The surface this binder covers is one face of a dynein light chain from Alveolata: a run of exposed β-strands, greasy in the middle, with polar and charged loops around the rim. The binder is a nanobody, and its second CDR lies along a strand edge, while CDR1, CDR3 and part of the framework reach the surroundings. Each effect below comes from comparing how a structure prediction model rates the interfaces, so poses and outcomes alike are computed, not measured.

Target: MGDHANEQIIDMPENSEMKSMKNDAFSQAKFAVENYKFENKISSHIKKFFDEKYGPNWHCVVGKHFNAYVSYDSKNFIFFYEGQLAILLYRKG
Starting nanobody: QVQLVESGGGLVQAGGSLRLSCAASGSISNFLLLGWYRQAPGKQRELVAAIINESILVYADSVKGRFTLSRDNAKNTVYLQMNSLKPEDTAVYYCNVRQGTAYWGQGTQVTVSS

Computed backbone of the complex, before any changes:
């Protein structure tokens, strides 16, 4: 299907300093999709970026379709699409 | 256009239970997201629980194991069963459904007394 730009679910801080988390997720997903063929490399790239910048225990799942049952630390969650790939990114632990 | 009506809020003692309902006036069968948010006074609104794409089930860690999200497709209704309630759960709870456009209910107050 076409553009998924409005199909986002975000629970991240909304002050100007912390708005960069959302933007980092989008930019790192775009970079990873443009540079890696395999979904596991895309997910590991995004997770490692967030671990380095925002502290440990981030988790990232990437795929066109997947099941998941997760919980996450409040204000550390985003679900979005890059192209047709669904990206689940959250911190827990 | 979808209108959402929340119900089931109220005053309850700590350790008690409530079931919130969110009834949609139009069809919600194809929504990307079905879920609940809450907002306590002086705090940012936070996601409590959601079903995404019929396949991803998400809970805030603070409610995991205590709250259960469910859906009755025949009634176009989303439920939040809230058990073992704590004073920290006191907030206005908002139902949210999304497919491109986000639709919000008016909110229902949940107050948990110690």

Numbering is sequential along each chain. In the starting model, the binder's Ile52, Ile56 and Val58 cover target residues such as Ile9, Ala68, Val70, Phe77 and Phe79. Backbone pairing runs along target Ala68 to Tyr72, and binder Asp61 forms a salt bridge with target Lys92. This is the first parent; each variant is compared with the parent of its moment.

The first variant carries Ile56 to Lys in CDR2 and Arg98 to Lys in CDR3. Ile56 sits against target Phe66, Ala68 and Phe79; the Arg98 side chain hydrogen-bonds to the backbone of target Asn6. The predicted verdict on the pair is strongly reduced binding, so the parent stays. The model can't place this variant with confidence, so there are no new contacts to read. A likely factor is the charge that Lys56 brings to a greasy patch.

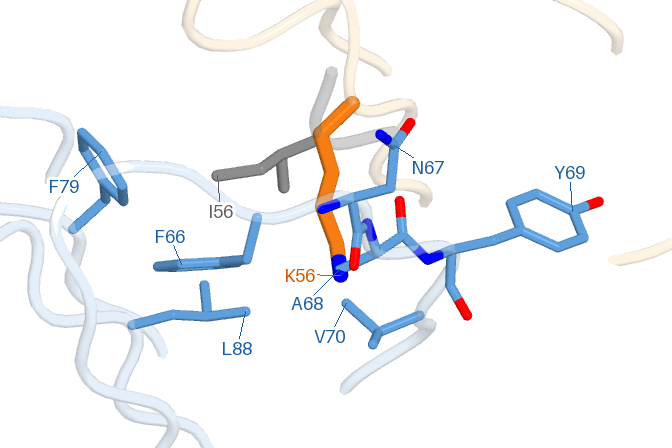
Ile56 to Lys laid onto the earlier design's pose, near target Phe66, Ala68 and Phe79, with the old side chain gray, the new one orange and target residues blue. Each close-up shows one of several predicted models, with close polar atoms joined by dashes; some don't hold up in repeat predictions, and the text doesn't count them.

Next come Asn53 to Leu and Val58 to Ile, both in CDR2. Asn53 hydrogen-bonds to target Tyr81, and Val58 nestles against Val70, Tyr72 and Phe77. In this variant, predicted recognition of the target is much poorer, and the parent is kept. The pose is again uncertain; losing the polar partner for Tyr81 may contribute, but the pair can't be split here.

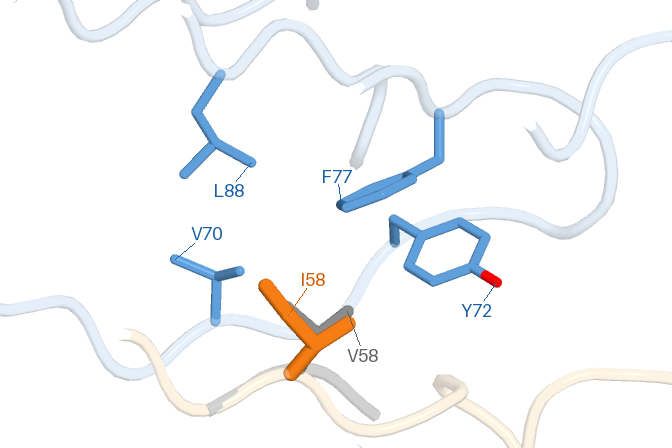
Val58 to Ile, shown with target Val70, Tyr72, Phe77 and Leu88.

Ile56 to Phe is paired with Tyr59 to Ser. Ile56 covers target Phe66, Ala68 and Phe79, while Tyr59 rests on Tyr69 and pairs through its backbone with Val70 and Tyr72. Binding is evaluated for the pair, which is predicted to hurt it badly; the parent stands. With no dependable pose, the best guess is that the bulkier Phe fits poorly, the smaller Ser gives up contact, or both.

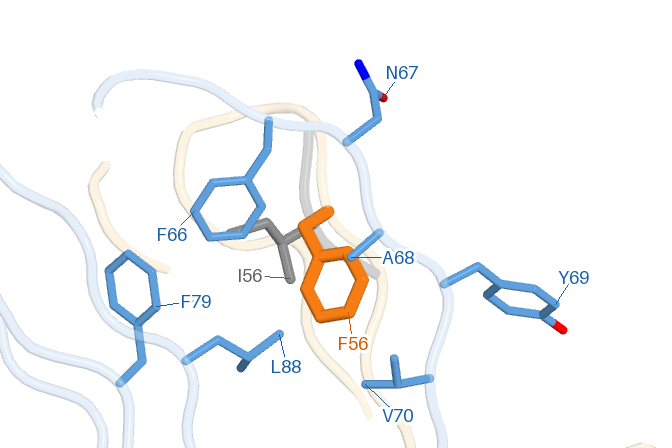
Ile56 to Phe laid onto the earlier design's pose, near target Phe66, Ala68, Val70 and Phe79.

Now Ser55 to Met with Tyr59 to Val. The Ser55 side chain hydrogen-bonds to the backbone of target Phe66, touches Asn67 and sits where the two backbones pair at Ala68; Tyr59 is as before. Flagging this one as probably looser than the parent, by prediction, so it isn't carried forward. Met55 moves onto His65 and Phe66, and Val59 loses both Tyr69 and the pairing with Tyr72. The lost polar and aromatic contacts probably outweigh the added grease.

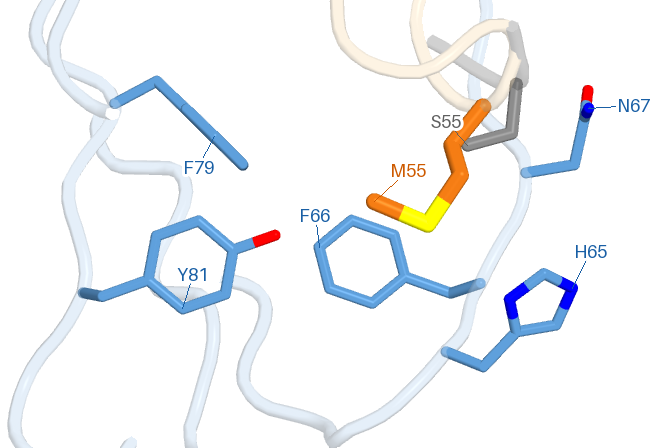
Ser55 to Met, shown with target His65, Phe66 and Asn67.

Ile52 to Gly goes in alongside Ser55 to Arg. Ile52 fills space against target Ile9 and Phe79, and Ser55 has the Phe66, Asn67 and Ala68 contacts just described. The double mutation yields a binder that, compared to the parent, is predicted to grip the target less firmly, and the parent remains. Arg55 picks up hydrogen bonds to His65 and to the backbone of Lys64, but Gly52 has no steady contact and Asn53 loses Tyr81. The new polar contacts apparently don't make up for the missing hydrophobic side chain.

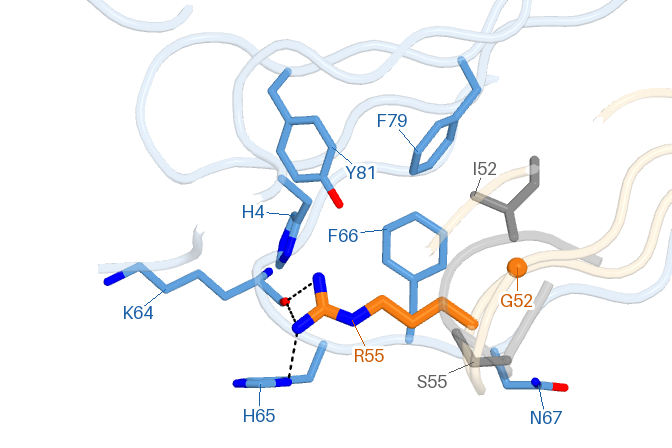
Ser55 to Arg and Ile52 to Gly, shown with target Lys64, His65, Phe66 and Phe79.

Asn53 to Leu now appears alone, again replacing the residue that hydrogen-bonds to target Tyr81. The predicted verdict on Asn53 to Leu is reduced binding; the parent stays. Leu53 leans on Phe79 instead, so a hydrophobic contact seems a poor trade for the hydrogen bond. This also suggests the mutation contributed to the earlier pairing with Val58 to Ile.

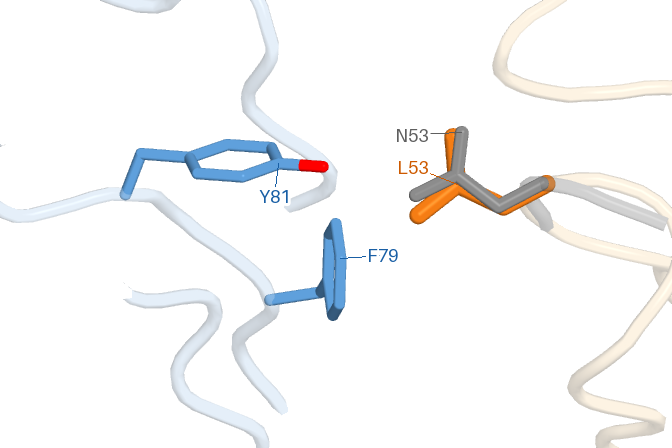
Asn53 to Leu, shown with target Phe79 and Tyr81.

Ile52 to Val is a small trim in CDR2, at the side chain resting on target Ile9 and Phe79. In the Ile52 to Val variant, predicted recognition of the target is much poorer, and the parent is retained. The model gives no reliable pose, so the contacts don't explain so large a drop; the shorter side chain may fill the space less well.

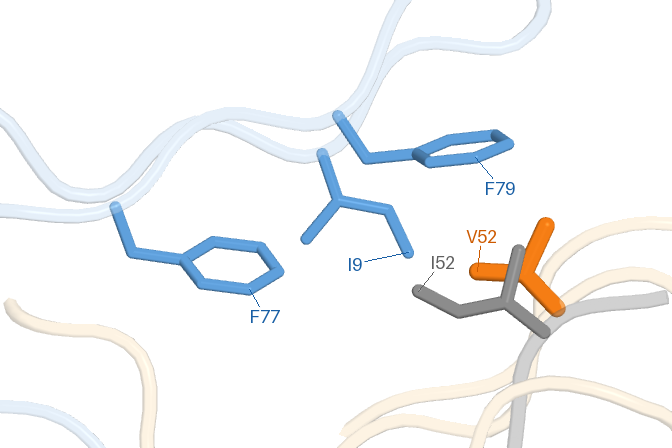
Ile52 to Val, shown with target Ile9, Phe77 and Phe79.

Leu32 to Phe in CDR1 comes with Ile56 to Ala in CDR2. Leu32 lies against target Glu7, and Ile56 covers Phe66, Ala68 and Phe79. Binding is evaluated for this pair, which is predicted to hurt it severely, leaving the parent in place. No trustworthy pose emerges. Ala56 is probably too small to cover that patch, though Phe32 could share the blame.

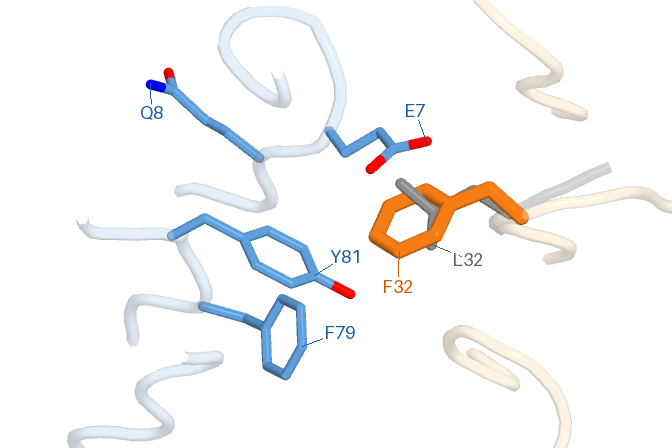
Leu32 to Phe, shown with target Glu7, Gln8, Phe79 and Tyr81.

Ile56 to Phe returns, this time with Arg98 to Tyr. The old residues are the Ile on Phe66, Ala68 and Phe79, and the Arg bonded to the backbone of Asn6. Flagging this pair as probably much looser than the parent, by prediction; nothing is carried forward. The interface isn't placed confidently. Phe56 is common to two poor pairs, which hints at excess bulk, but Tyr98 also removes a positive charge.

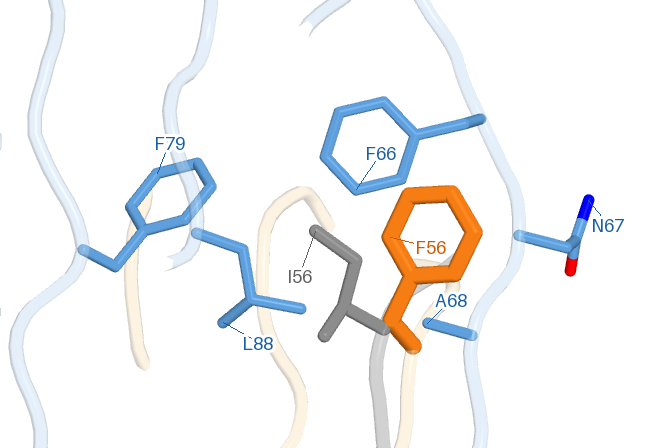
Ile56 to Phe laid onto the earlier design's pose, near target Phe66, Asn67, Ala68 and Phe79.

In CDR1, Leu33 to Ser changes a residue that sits on target Ile9. Leu33 to Ser yields a binder that, compared to the parent, is predicted to grip the target more firmly, and it becomes the new parent. Ser33 still touches Ile9, so the listed contacts don't explain the gain; perhaps the smaller side chain simply relieves crowding.

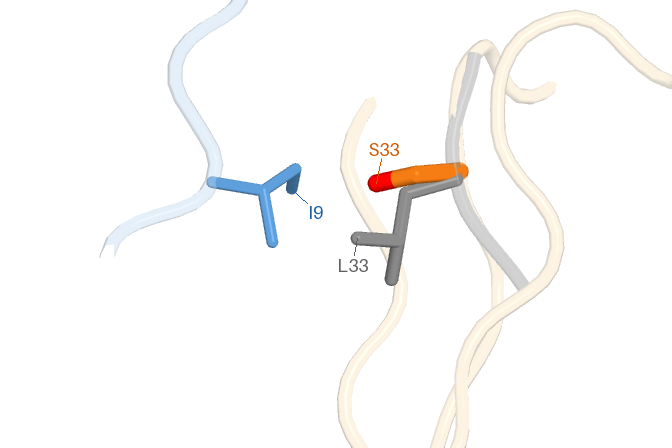
Leu33 to Ser, shown with target Ile9.

On this new parent, Ile52 to Val is combined with Val58 to Tyr. Ile52 now touches target Phe77 as well as Ile9 and Phe79, and Val58 still packs against Val70, Tyr72 and Phe77. The predicted verdict on the pair is strongly reduced binding, so the Ser33 parent stays. The pose can't be trusted. Ile52 to Val alone fared just as badly on the earlier parent, so it may be enough; the much larger Tyr58 can't be judged separately.

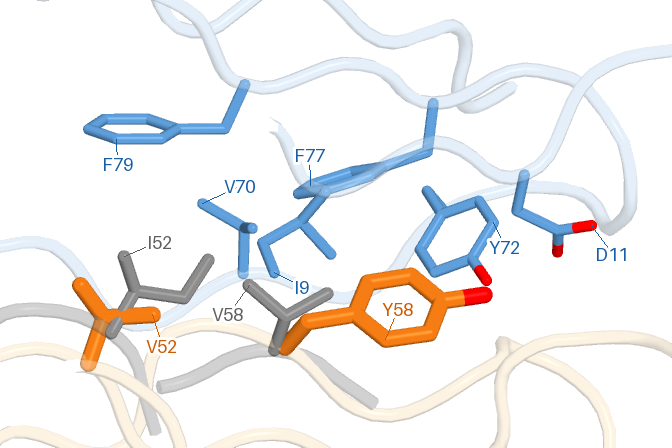
Val58 to Tyr and Ile52 to Val laid onto the earlier design's pose, near target Ile9, Val70, Tyr72, Phe77 and Phe79.

Ile56 to Met and Tyr59 to Thr come together. Ile56 covers Phe66, Ala68 and Phe79; Tyr59 touches Tyr69 and pairs with Val70 and Tyr72 through its backbone. In this variant, predicted recognition of the target is better, and it becomes the parent. Met56 keeps all three contacts and its backbone gains a hydrogen bond to Asn67. Thr59 keeps the strand pairing, while Ser55 loses its listed contacts. Flexible Met may suit the greasy patch, but credit can't yet be divided.

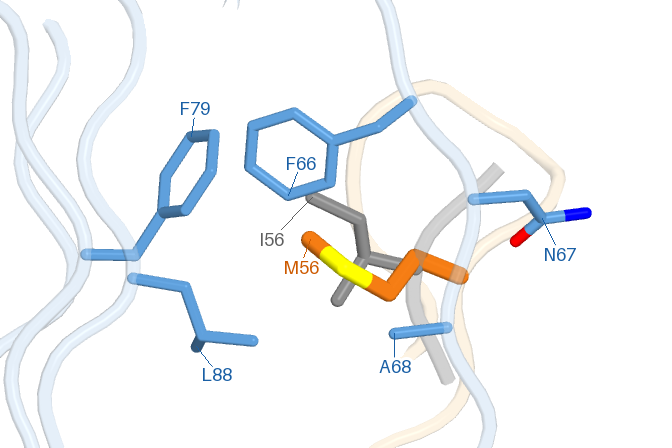
Ile56 to Met, shown with target Phe66, Asn67, Ala68 and Phe79.

CDR3 gets Arg98 to Lys and Thr101 to Gly. The Arg98 side chain now hydrogen-bonds to the backbones of target Asn6 and Gln8; Thr101 has no steady contact. Binding is evaluated for the pair, which is predicted to help it, giving a new parent. Lys98 keeps only the Gln8 bond, so the contacts don't account for the gain. Lys does preserve the positive charge, and neither mutation can be credited alone.

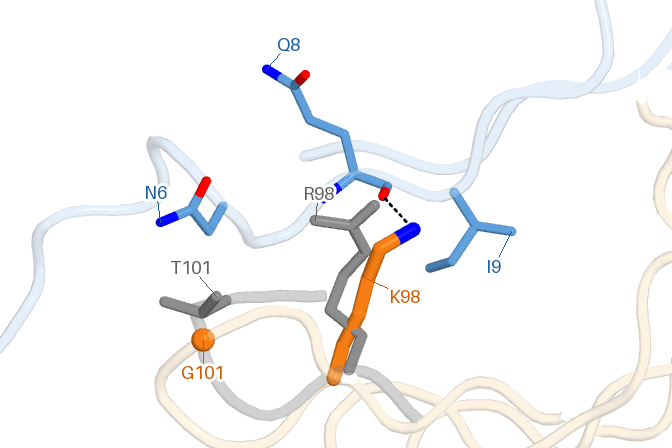
Arg98 to Lys and Thr101 to Gly, shown with target Asn6, Gln8 and Ile9.

Back in CDR2, Met56 to Gly joins Val58 to Ile. Met56 covers Phe66, Ala68 and Phe79, with its backbone bonded to Asn67; Val58 contacts Val70, Tyr72 and Phe77. Flagging this as probably much looser than the parent, by prediction, so the parent holds. Gly56 keeps only the backbone bond, and Ile58 trades Tyr72 for Ile9. Stripping the side chain from position 56 is the likeliest cost, though Ile58 may add to it.

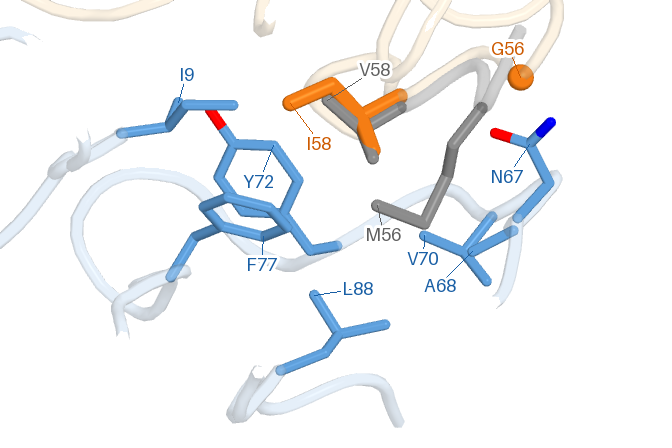
Met56 to Gly and Val58 to Ile, shown with target Asn67, Ala68, Val70, Tyr72 and Phe79's neighbor Phe77.

Met56 to Ile puts the original residue back at a position touching Phe66, Ala68, Phe79 and, through its backbone, Asn67. It yields a binder that, compared to the parent, is predicted to grip the target less firmly, so Met56 stays. Ile56 retains the greasy contacts but loses the Asn67 bond, even as Ser55 regains bonds to Phe66 and Ala68. This isolates a benefit for Met56 in the current background, possibly from its longer, more flexible side chain.

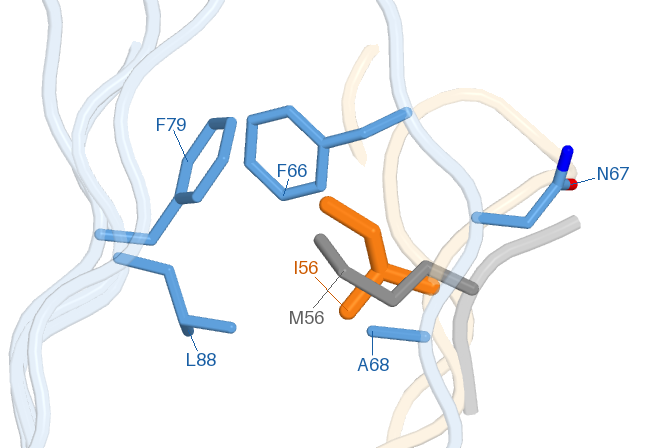
Met56 to Ile, shown with target Phe66, Asn67, Ala68 and Phe79.

Leu57 to Ile and Val58 to Leu alter neighbors in CDR2. Leu57 pairs by backbone with Ala68 and Val70 and touches Tyr69; Val58 packs on Val70, Tyr72 and Phe77. The predicted verdict on the pair is strongly reduced binding, and the parent remains. There is no confident pose to inspect. Both new residues are still hydrophobic, so shape probably matters here as well as greasiness.

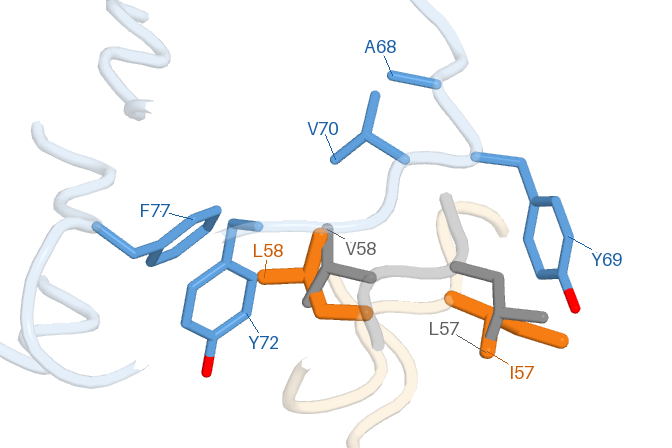
Val58 to Leu and Leu57 to Ile, shown with target Ala68, Tyr69, Val70, Tyr72 and Phe77.

Ser55 to Gly removes a side chain that, in this parent, only grazes target Asn67. In the Ser55 to Gly variant, predicted recognition of the target is essentially intact, and the parent is kept. Gly55 makes equally light contact with Asn67 and Ala68, consistent with a side chain that had little left to lose.

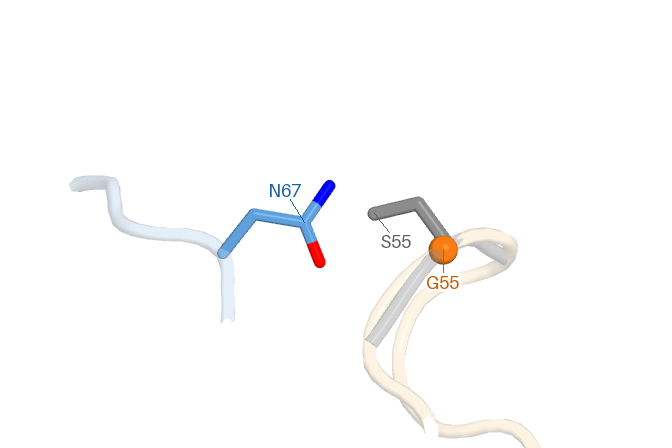
Ser55 to Gly, shown with target Asn67.

Finally, Gln99 to Arg in CDR3 replaces a residue without steady target contact. Binding is evaluated for Gln99 to Arg, which is predicted neither to help nor to hurt it noticeably; the parent stays. Arg99 finds no steady partner either, so the added charge has little to act on.

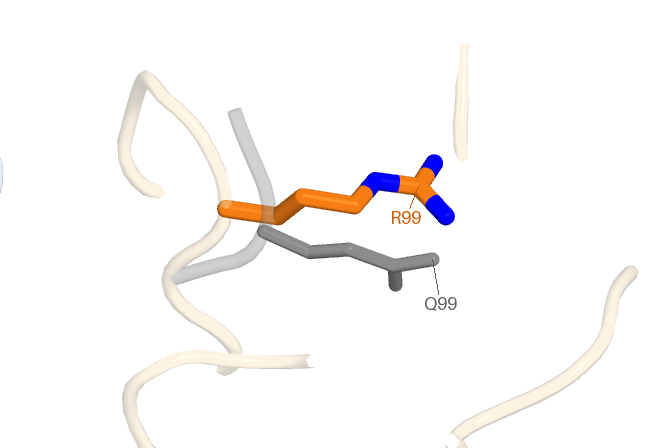
Gln99 to Arg, with no target residue close enough to be drawn.

The overall best is therefore the parent that gained Lys98 and Gly101, which also carries Ser33, Met56 and Thr59. It is predicted to bind far better than the starting nanobody.

Final nanobody: QVQLVESGGGLVQAGGSLRLSCAASGSISNFLSLGWYRQAPGKQRELVAAIINESMLVTADSVKGRFTLSRDNAKNTVYLQMNSLKPEDTAVYYCNVKQGGAYWGQGTQVTVSS

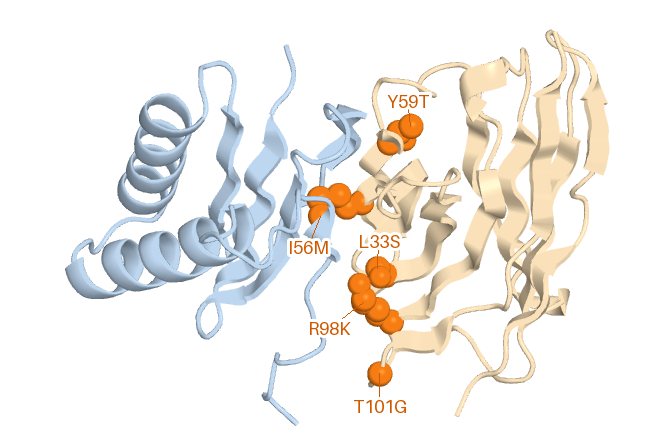
The whole final complex, with the target pale blue, the binder pale orange and the side chains that differ from the start as orange spheres.

So what do the predictions favor against this target? Hydrophobic side chains of the right size in the middle of CDR2. Keep Ile52 against Ile9, Phe77 and Phe79: even Val alone is predicted to cost a lot. At 56, Met beats Ile in the later background; Lys, Phe, Ala and Gly all appear in poor pairs, so charge, aromatic bulk and missing bulk look risky, though none is isolated. Keep Val58, with the caveat that Ile, Tyr and Leu were tried only alongside other mutations. The same caution applies to Leu57.

Around that core, polarity matters. Asn53 should stay to bond Tyr81, since Leu alone is worse. Ser is favored over Leu at 33. Thr59 works alongside Met56, while Ser and Val there appear only in poor pairs. Position 98 seems to suit a positive residue near the Gln8 backbone, though Lys is favorable only together with Gly101. Positions 55 and 99 look forgiving in the final background, at least to Gly and Arg respectively. Asp61 and its salt bridge to Lys92, along with Leu47 on Asp11, Tyr72 and Phe77, are worth preserving on contacts alone, as neither was mutated.